# Side-chain swaps in an antibody Fv against a HIT family protein

The target was a HIT family protein from Paenibacillaceae.

Target sequence: MNPNNCFYCTEEYKDYMKEVAILAHSRVYLNNEQEYPGRCYVVLDIHKTELFQLDDEKLAGYMKDVAKVAQAIQHVFSPDKINYAVYGDIDSHIHFHLVPKTRAGKMWGWPFELTGEEGKKKFLTEEQYQSIIDKLKAHL

Starting Fv, with heavy (HC) and light (LC) chains each numbered sequentially: VH: QVQLVQSGAELKKPGSSVKVSCKASGYTFTVFSMNWVKQAPGQGLEWIGRIRPSDGSAHYNQDFKDKATLTVDKSTNTAYMELSSLRSEDTAVYYCARNLYRSGLDWGQGTLVTVSS VL: DIQMTQSPSTLSASVGDRVTITCKASENVNAGFSWYQQKPGKAPKLLIYGIFKLKTGVPSRFSGSGSGTDFTLTISSLQPDDFATYYCGQSFSLPRTFGQGTKVEVK

Predicted starting complex, target first:
Amino acid sequence: MNPNNCFYCTEEYKDYMKEVAILAHSRVYLNNEQEYPGRCYVVLDIHKTELFQLDDEKLAGYMKDVAKVAQAIQHVFSPDKINYAVYGDIDSHIHFHLVPKTRAGKMWGWPFELTGEEGKKKFLTEEQYQSIIDKLKAHL
Amino acid sequence: QVQLVQSGAELKKPGSSVKVSCKASGYTFTVFSMNWVKQAPGQGLEWIGRIRPSDGSAHYNQDFKDKATLTVDKSTNTAYMELSSLRSEDTAVYYCARNLYRSGLDWGQGTLVTVSS
Amino acid sequence: DIQMTQSPSTLSASVGDRVTITCKASENVNAGFSWYQQKPGKAPKLLIYGIFKLKTGVPSRFSGSGSGTDFTLTISSLQPDDFATYYCGQSFSLPRTFGQGTKVEVK
């Protein structure tokens, strides 16, 4: 394990997401790219790379944090469903993607997908990001 | 469409300073860090540092921390690099380059800074 | 600092040739790896990011491969527009570092 090279243990994540809150076992981030409005990461507060490395207390507490964030997203964005995914191939530090989706929106019925095309990415103003962050925090 | 337009060539005397500008358009300026890269004549590429426009925080290559100062002006979507105490070895083309994806850079056209007595 | 070493430094080739350029990192750079093309008097141009992903508009004759510390840029059939200097770069760890370049020139 090398925290010095970890995207989440260093400050490199700040180019791609904004801090929302610190929870009991996690840090919550709002993704800069908002093709799925309200998409967040719930990042484990310690550098572990597989869920089976967590003892029962840490694992249960982390999953409760994930659920709290999902509920906050539900309150603020009213999605039709939230998708939950863990992808550790590139950034192995345990993190959940929480991806709000609507029936008429992108990839309904399929795994979520972020486009590589610059013109299709959705970025907000700083005021819009801060408004979303404040609303999410109010429910955490 | 993304554009990074840099200020024009500079001819400077040793001991002076220079401030190179990089005006961004076609993307959300505050979402992507801006990097600066030096290319001395006939040489490769050397990373100077990067600045995060959202909060103004900068990270410098140790070799440049006493040479370069990075700033941004969010109201004009412009990044700046100031080089101080110029010497002949500072003669180079200087590029601004924004982060693109997690591993790539999208480059401005370059600014030639020439330092001669 | 992660050192990036390209091979070869200079490569003579003809139009239609398959060209292979390698880059070795002194440490694992994961997927924080890119290839750039630079022509004289021009800025570098991103070709490939994330080891193998082509930037929009880059011809499909360019491909990237490798993992961890060993990376390869391949041009399947060299075209006149491809005579240039190629740089690898890593973004996994600060400072960002680049290979010394590979000049692809007319045989």

Every structure and every gain, loss or tie described here was computed, not measured.

## The CDR-L1 and CDR-H3 contacts

The first trial put histidine in place of LC Asn30, which hydrogen-bonded to the backbone of target Ile90. Computed binding went down sharply. No reliable complex emerged, perhaps because the ring could not reproduce the small amide's bond.

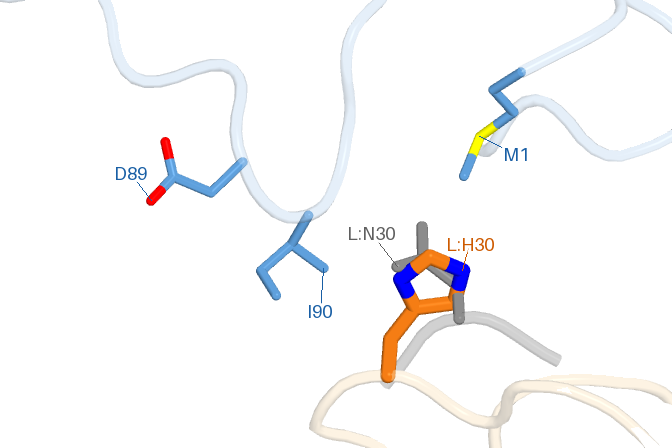
Histidine in place of LC Asn30 near target Met1, Asp89 and Ile90, with the old side chain gray, the new one orange and target residues blue. In every panel, a dashed line is a polar contact in that particular model; some don't hold up in repeat predictions, and the text doesn't count them.

Aspartate in place of LC Asn30 was then paired with tryptophan in place of HC Tyr101, which hydrogen-bonded to target Tyr16 and Gly116. The pair was strongly disfavored by the calculation. The binding mode became uncertain, and either the added charge or the larger ring could have been responsible.

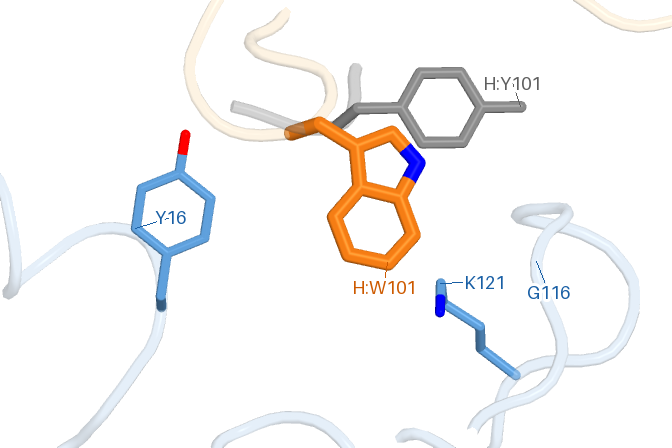
Tryptophan in place of HC Tyr101, with target Tyr16, Gly116 and Lys121.

## Across the HC loops and the LC edge

The next trial placed isoleucine, threonine and phenylalanine in place of HC Thr28, Ser54 and Leu100, respectively. Thr28 had grazed target Phe123 and Leu124, Ser54 target Glu126, and Leu100 target Glu118. Predicted affinity was higher, and this design became the current lead. Ile28 nestled against Phe123 and Leu124, Phe100 rested on Glu118, and Thr54 stayed peripheral. Better packing probably outweighed the hydrogen bonds lost at HC Thr30 and Asn99, although no single swap could be credited.

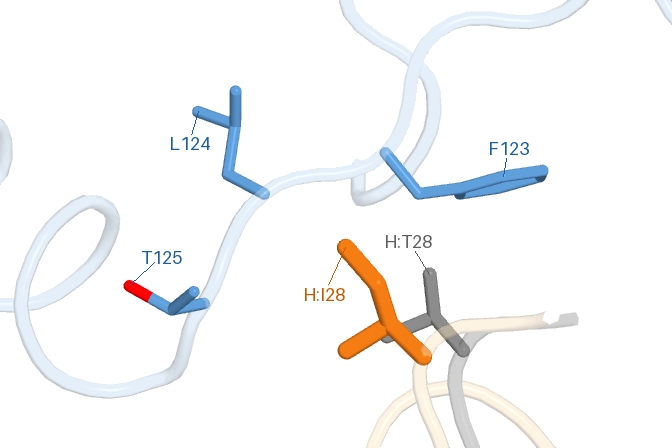
Isoleucine in place of HC Thr28, with target Phe123, Leu124 and Thr125.

Glutamine in place of HC Arg52 accompanied lysine in place of LC Asn30, which lay against target Ile90. Arg52 had formed a salt bridge with target Asp15, hydrogen-bonded to the Glu11 backbone and leaned on Lys14. The result was a far poorer predicted binder, with no dependable placement. Neutral glutamine cannot form that salt bridge, but the LC swap may also have contributed.

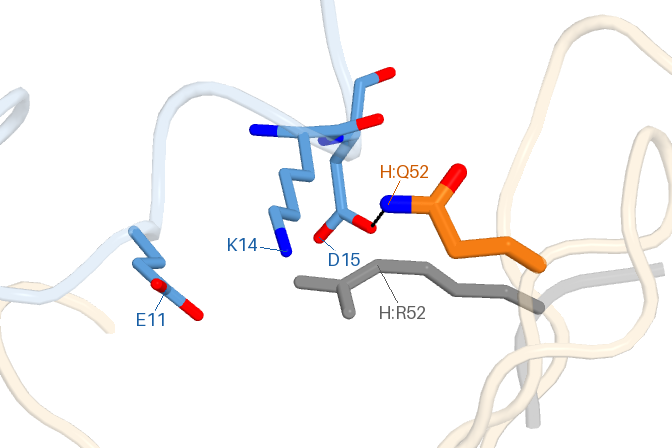
Glutamine in place of HC Arg52, with target Glu11, Lys14 and Asp15.

Another trial combined glycine in place of HC Asn99, aspartate in place of LC Tyr49 and isoleucine in place of LC Lys55. Asn99 had brushed target Asp15 and Tyr16, Tyr49 had skimmed target Gly116, and Lys55 had formed a salt bridge with target Glu118. The set was predicted to be very harmful. The complex could not be modelled with confidence; possible causes included a looser CDR-H3 and a more negative surface facing Glu118.

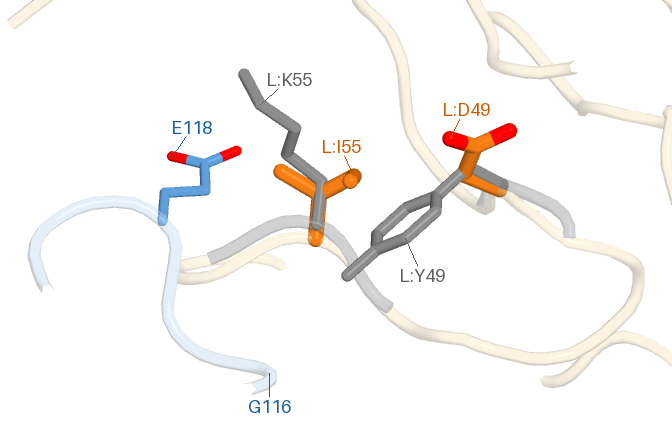
Isoleucine in place of LC Lys55 and aspartate in place of LC Tyr49, overlaid on the earlier design's pose near target Gly116 and Glu118.

## Around target Lys121 and Phe123

Glutamate was tried in place of HC Tyr101, whose ring now lay against target Lys121 and Phe123 and whose backbone bonded to target Tyr16. Computed binding went up, making this the current lead. Glu101 kept the backbone bond and formed a salt bridge with Lys121, while HC Asn99 regained its bond to target Asp15. A complementary charge apparently suited this lysine better than a ring did.

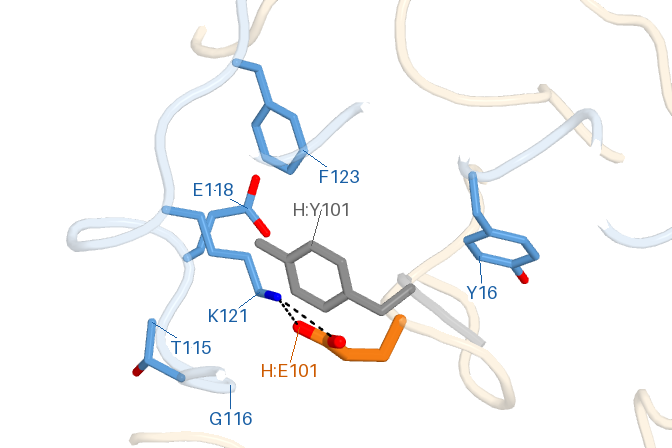
Glutamate in place of HC Tyr101, with target Tyr16, Lys121, Phe123 and neighboring residues.

Tyrosines in place of HC Phe32 and Arg52 came next, with phenylalanine in place of LC Asn30. The old residues had engaged target Phe123, the Glu11–Asp15 stretch and Ile90, respectively. Predicted affinity was much lower. No trustworthy pose remained, plausibly because rings had displaced polar anchors, though the effects were inseparable.

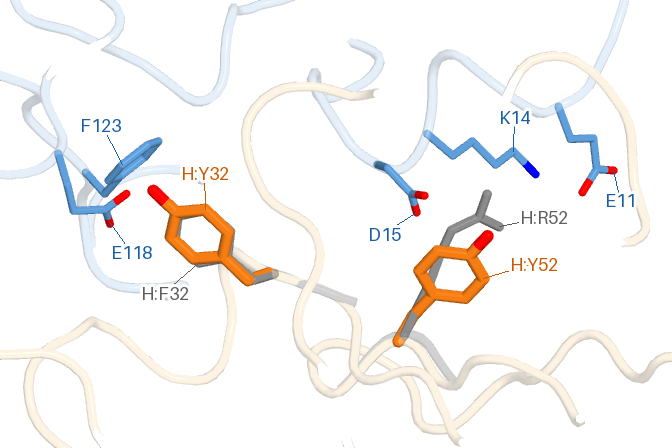
Tyrosines in place of HC Arg52 and Phe32, overlaid on the earlier design's pose near target Glu11, Lys14, Asp15, Glu118 and Phe123.

Glutamine was tested in place of HC Ile28, which sat against target Phe123 and Leu124. The calculation disfavored the swap. Gln28 reached Phe123 but lost Leu124, suggesting that this greasy patch preferred a hydrophobic partner.

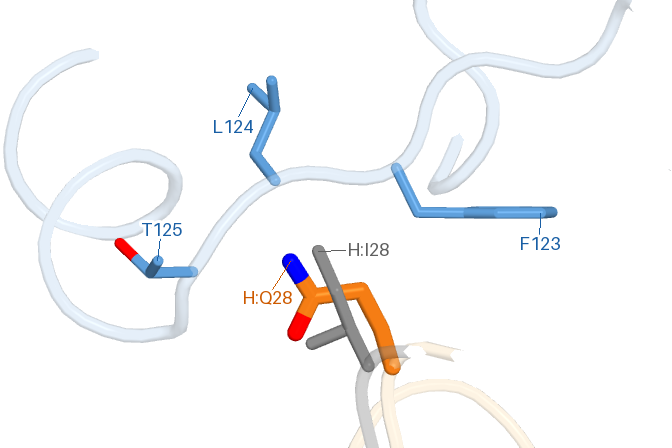
Glutamine in place of HC Ile28, with target Phe123, Leu124 and Thr125.

## The margins of the interface

One trial put isoleucine in place of LC Val29, which had no lasting target contact. The swap was predicted to be harmless but brought no gain, and it was not kept. Ile29 likewise stayed clear of the target, which probably explained the tie.

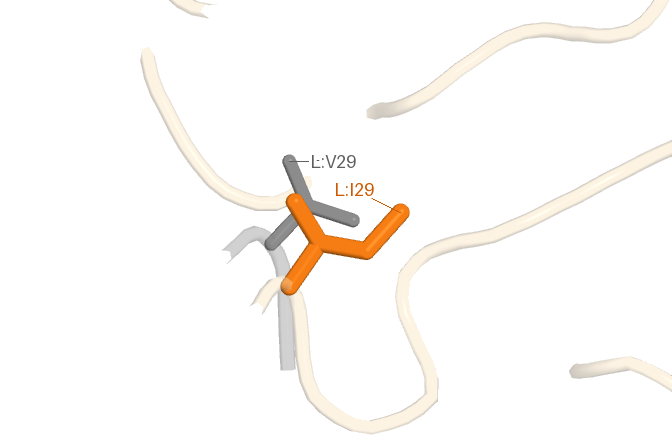
Isoleucine in place of LC Val29, with no target residue close enough to draw.

Alanine in place of HC Ser33, which hydrogen-bonded to target Asp15, was combined with tyrosine in place of HC Leu105, which made no consistent contact. This was a far better predicted binder and became the current lead. Ala33 only grazed Asp15, Tyr105 stayed off the target, and HC Asn99 lost its bond to Asp15. Meanwhile, LC Arg96 gained a salt bridge with target Glu12. The direct contacts did not explain so large a gain; the loops may have settled differently.

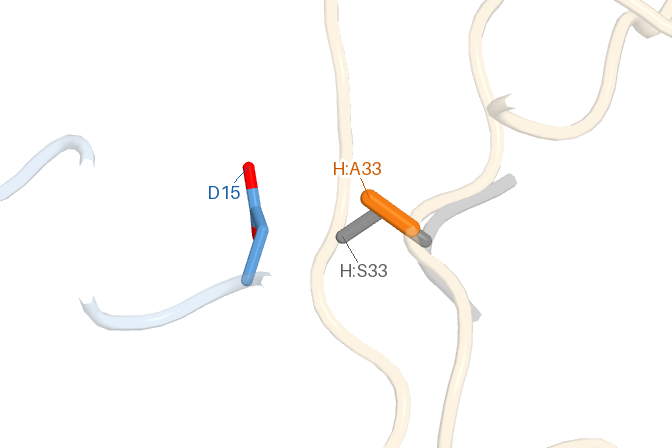
Alanine in place of HC Ser33, with target Asp15.

Histidine in place of HC Asn99, which lightly touched target Asp15 and Tyr16, was tried with arginine in place of LC Leu54 and tyrosine in place of LC Lys55. Neither LC residue held a stable target contact in the current lead. Computed binding went down. His99 pressed against Tyr16 and the LC positions remained unengaged, so the contacts offered no clear reason.

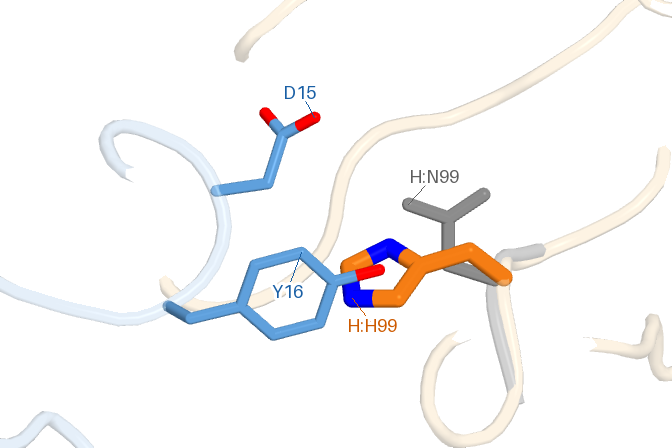
Histidine in place of HC Asn99, with target Asp15 and Tyr16.

## CDR-H3, CDR-L1 and CDR-H1

Tyrosine in place of HC Glu101, the partner of target Lys121, was combined with histidine in place of LC Asn30, the partner of the target Ile90 backbone. The pair was predicted to be harmful. Tyr101 kept its backbone bond to target Tyr16 but lay against Glu117, and His30 met target Met1. Losing the salt bridge and the Ile90 bond probably mattered, although histidine this time left the complex intact.

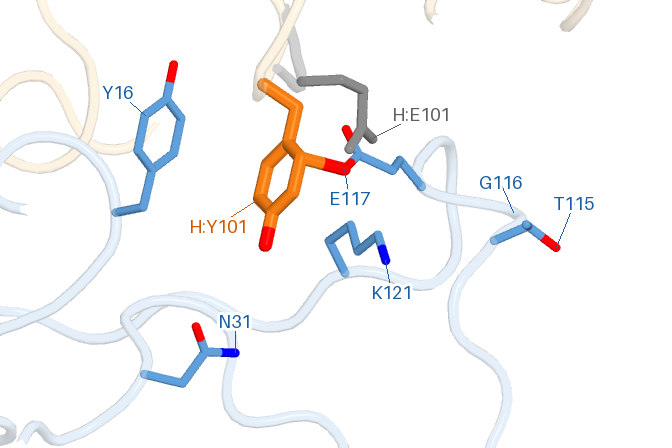
Tyrosine in place of HC Glu101, with target Tyr16, Glu117, Lys121 and neighboring residues.

Histidine was then put in place of HC Val31, which fitted among target Asn32, Phe123 and Tyr129. Predicted affinity was markedly lower. His31 kept Tyr129 and hydrogen-bonded to target Glu126, but gave up Asn32 and Phe123. HC Ile28 also lost target Leu124, and HC Lys74 its salt bridge with Glu126. The larger polar ring seemed to dislodge its neighbors, at a cost that new hydrogen bonds did not repay.

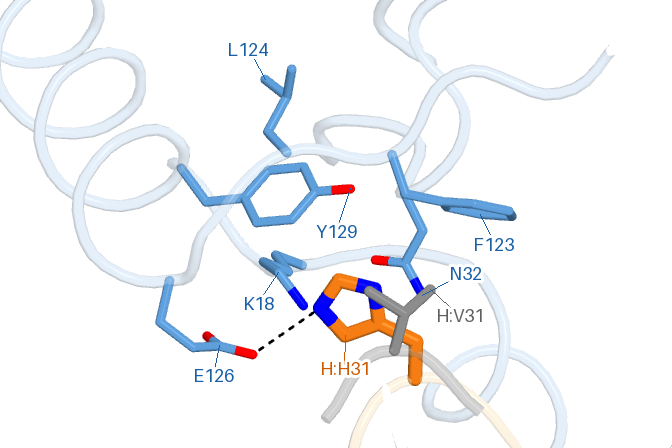
Histidine in place of HC Val31, with target Asn32, Phe123, Glu126, Tyr129 and neighboring residues.

Leucine was tried in place of HC Phe32, which rested against target Phe123. The calculation strongly disfavored it. Leu32 hardly reached Phe123, and although the HC Val31 backbone gained a bond to target Asn32, the broad aromatic face appeared to matter more.

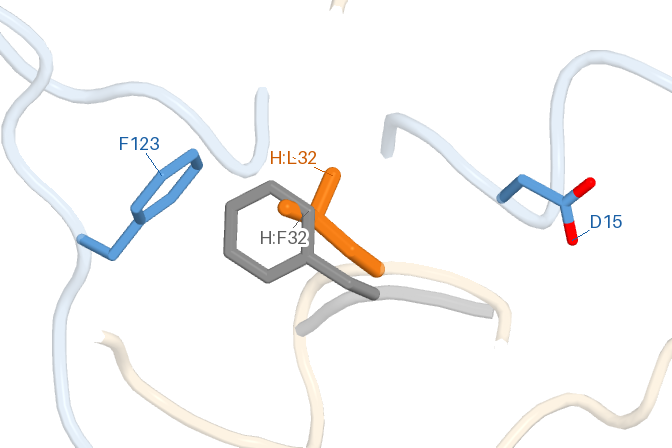
Leucine in place of HC Phe32, with target Asp15 and Phe123.

## The interface as a whole

The best design carried HC Ile28, Ala33, Thr54, Phe100, Glu101 and Tyr105 with an unchanged LC. It had a confidently modelled interface and was a far better predicted binder than the starting Fv.

Final sequence: VH: QVQLVQSGAELKKPGSSVKVSCKASGYIFTVFAMNWVKQAPGQGLEWIGRIRPTDGSAHYNQDFKDKATLTVDKSTNTAYMELSSLRSEDTAVYYCARNFERSGYDWGQGTLVTVSS VL: DIQMTQSPSTLSASVGDRVTITCKASENVNAGFSWYQQKPGKAPKLLIYGIFKLKTGVPSRFSGSGSGTDFTLTISSLQPDDFATYYCGQSFSLPRTFGQGTKVEVK

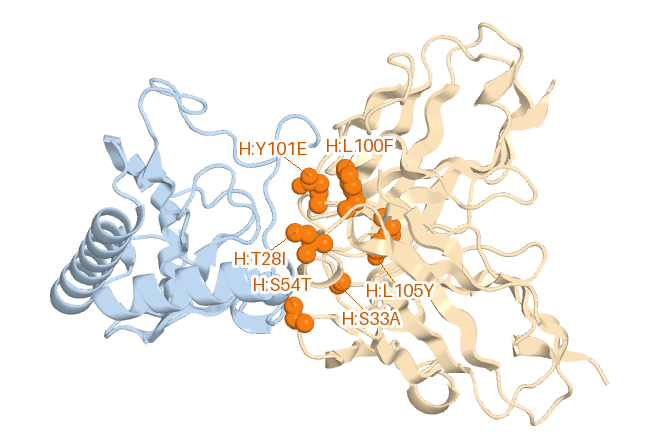
The final complex, with the target pale blue, the binder pale orange and side chains that differ from the start as orange spheres.

The predictions favored close hydrophobic packing around target Phe123, Leu124 and Tyr129: a branched nonpolar residue at HC 28, compact valine at HC 31 and an aromatic ring at HC 32. They also favored an acid at HC 101 facing target Lys121, and a small amide at LC 30 beside the target Ile90 backbone.

Basic residues met the target's acids in the model: HC Arg52 with Asp15, HC Arg102 with Asp91, HC Lys74 with Glu126 and LC Arg96 with Glu12. Of these, only Arg52 was swapped, and never alone. HC Arg102 also lay against target Phe7 and Tyr16.

The calculations argued against polar side chains at HC 28 and 31, against losing the ring at HC 32, and against combinations that replaced HC Arg52 or LC Asn30.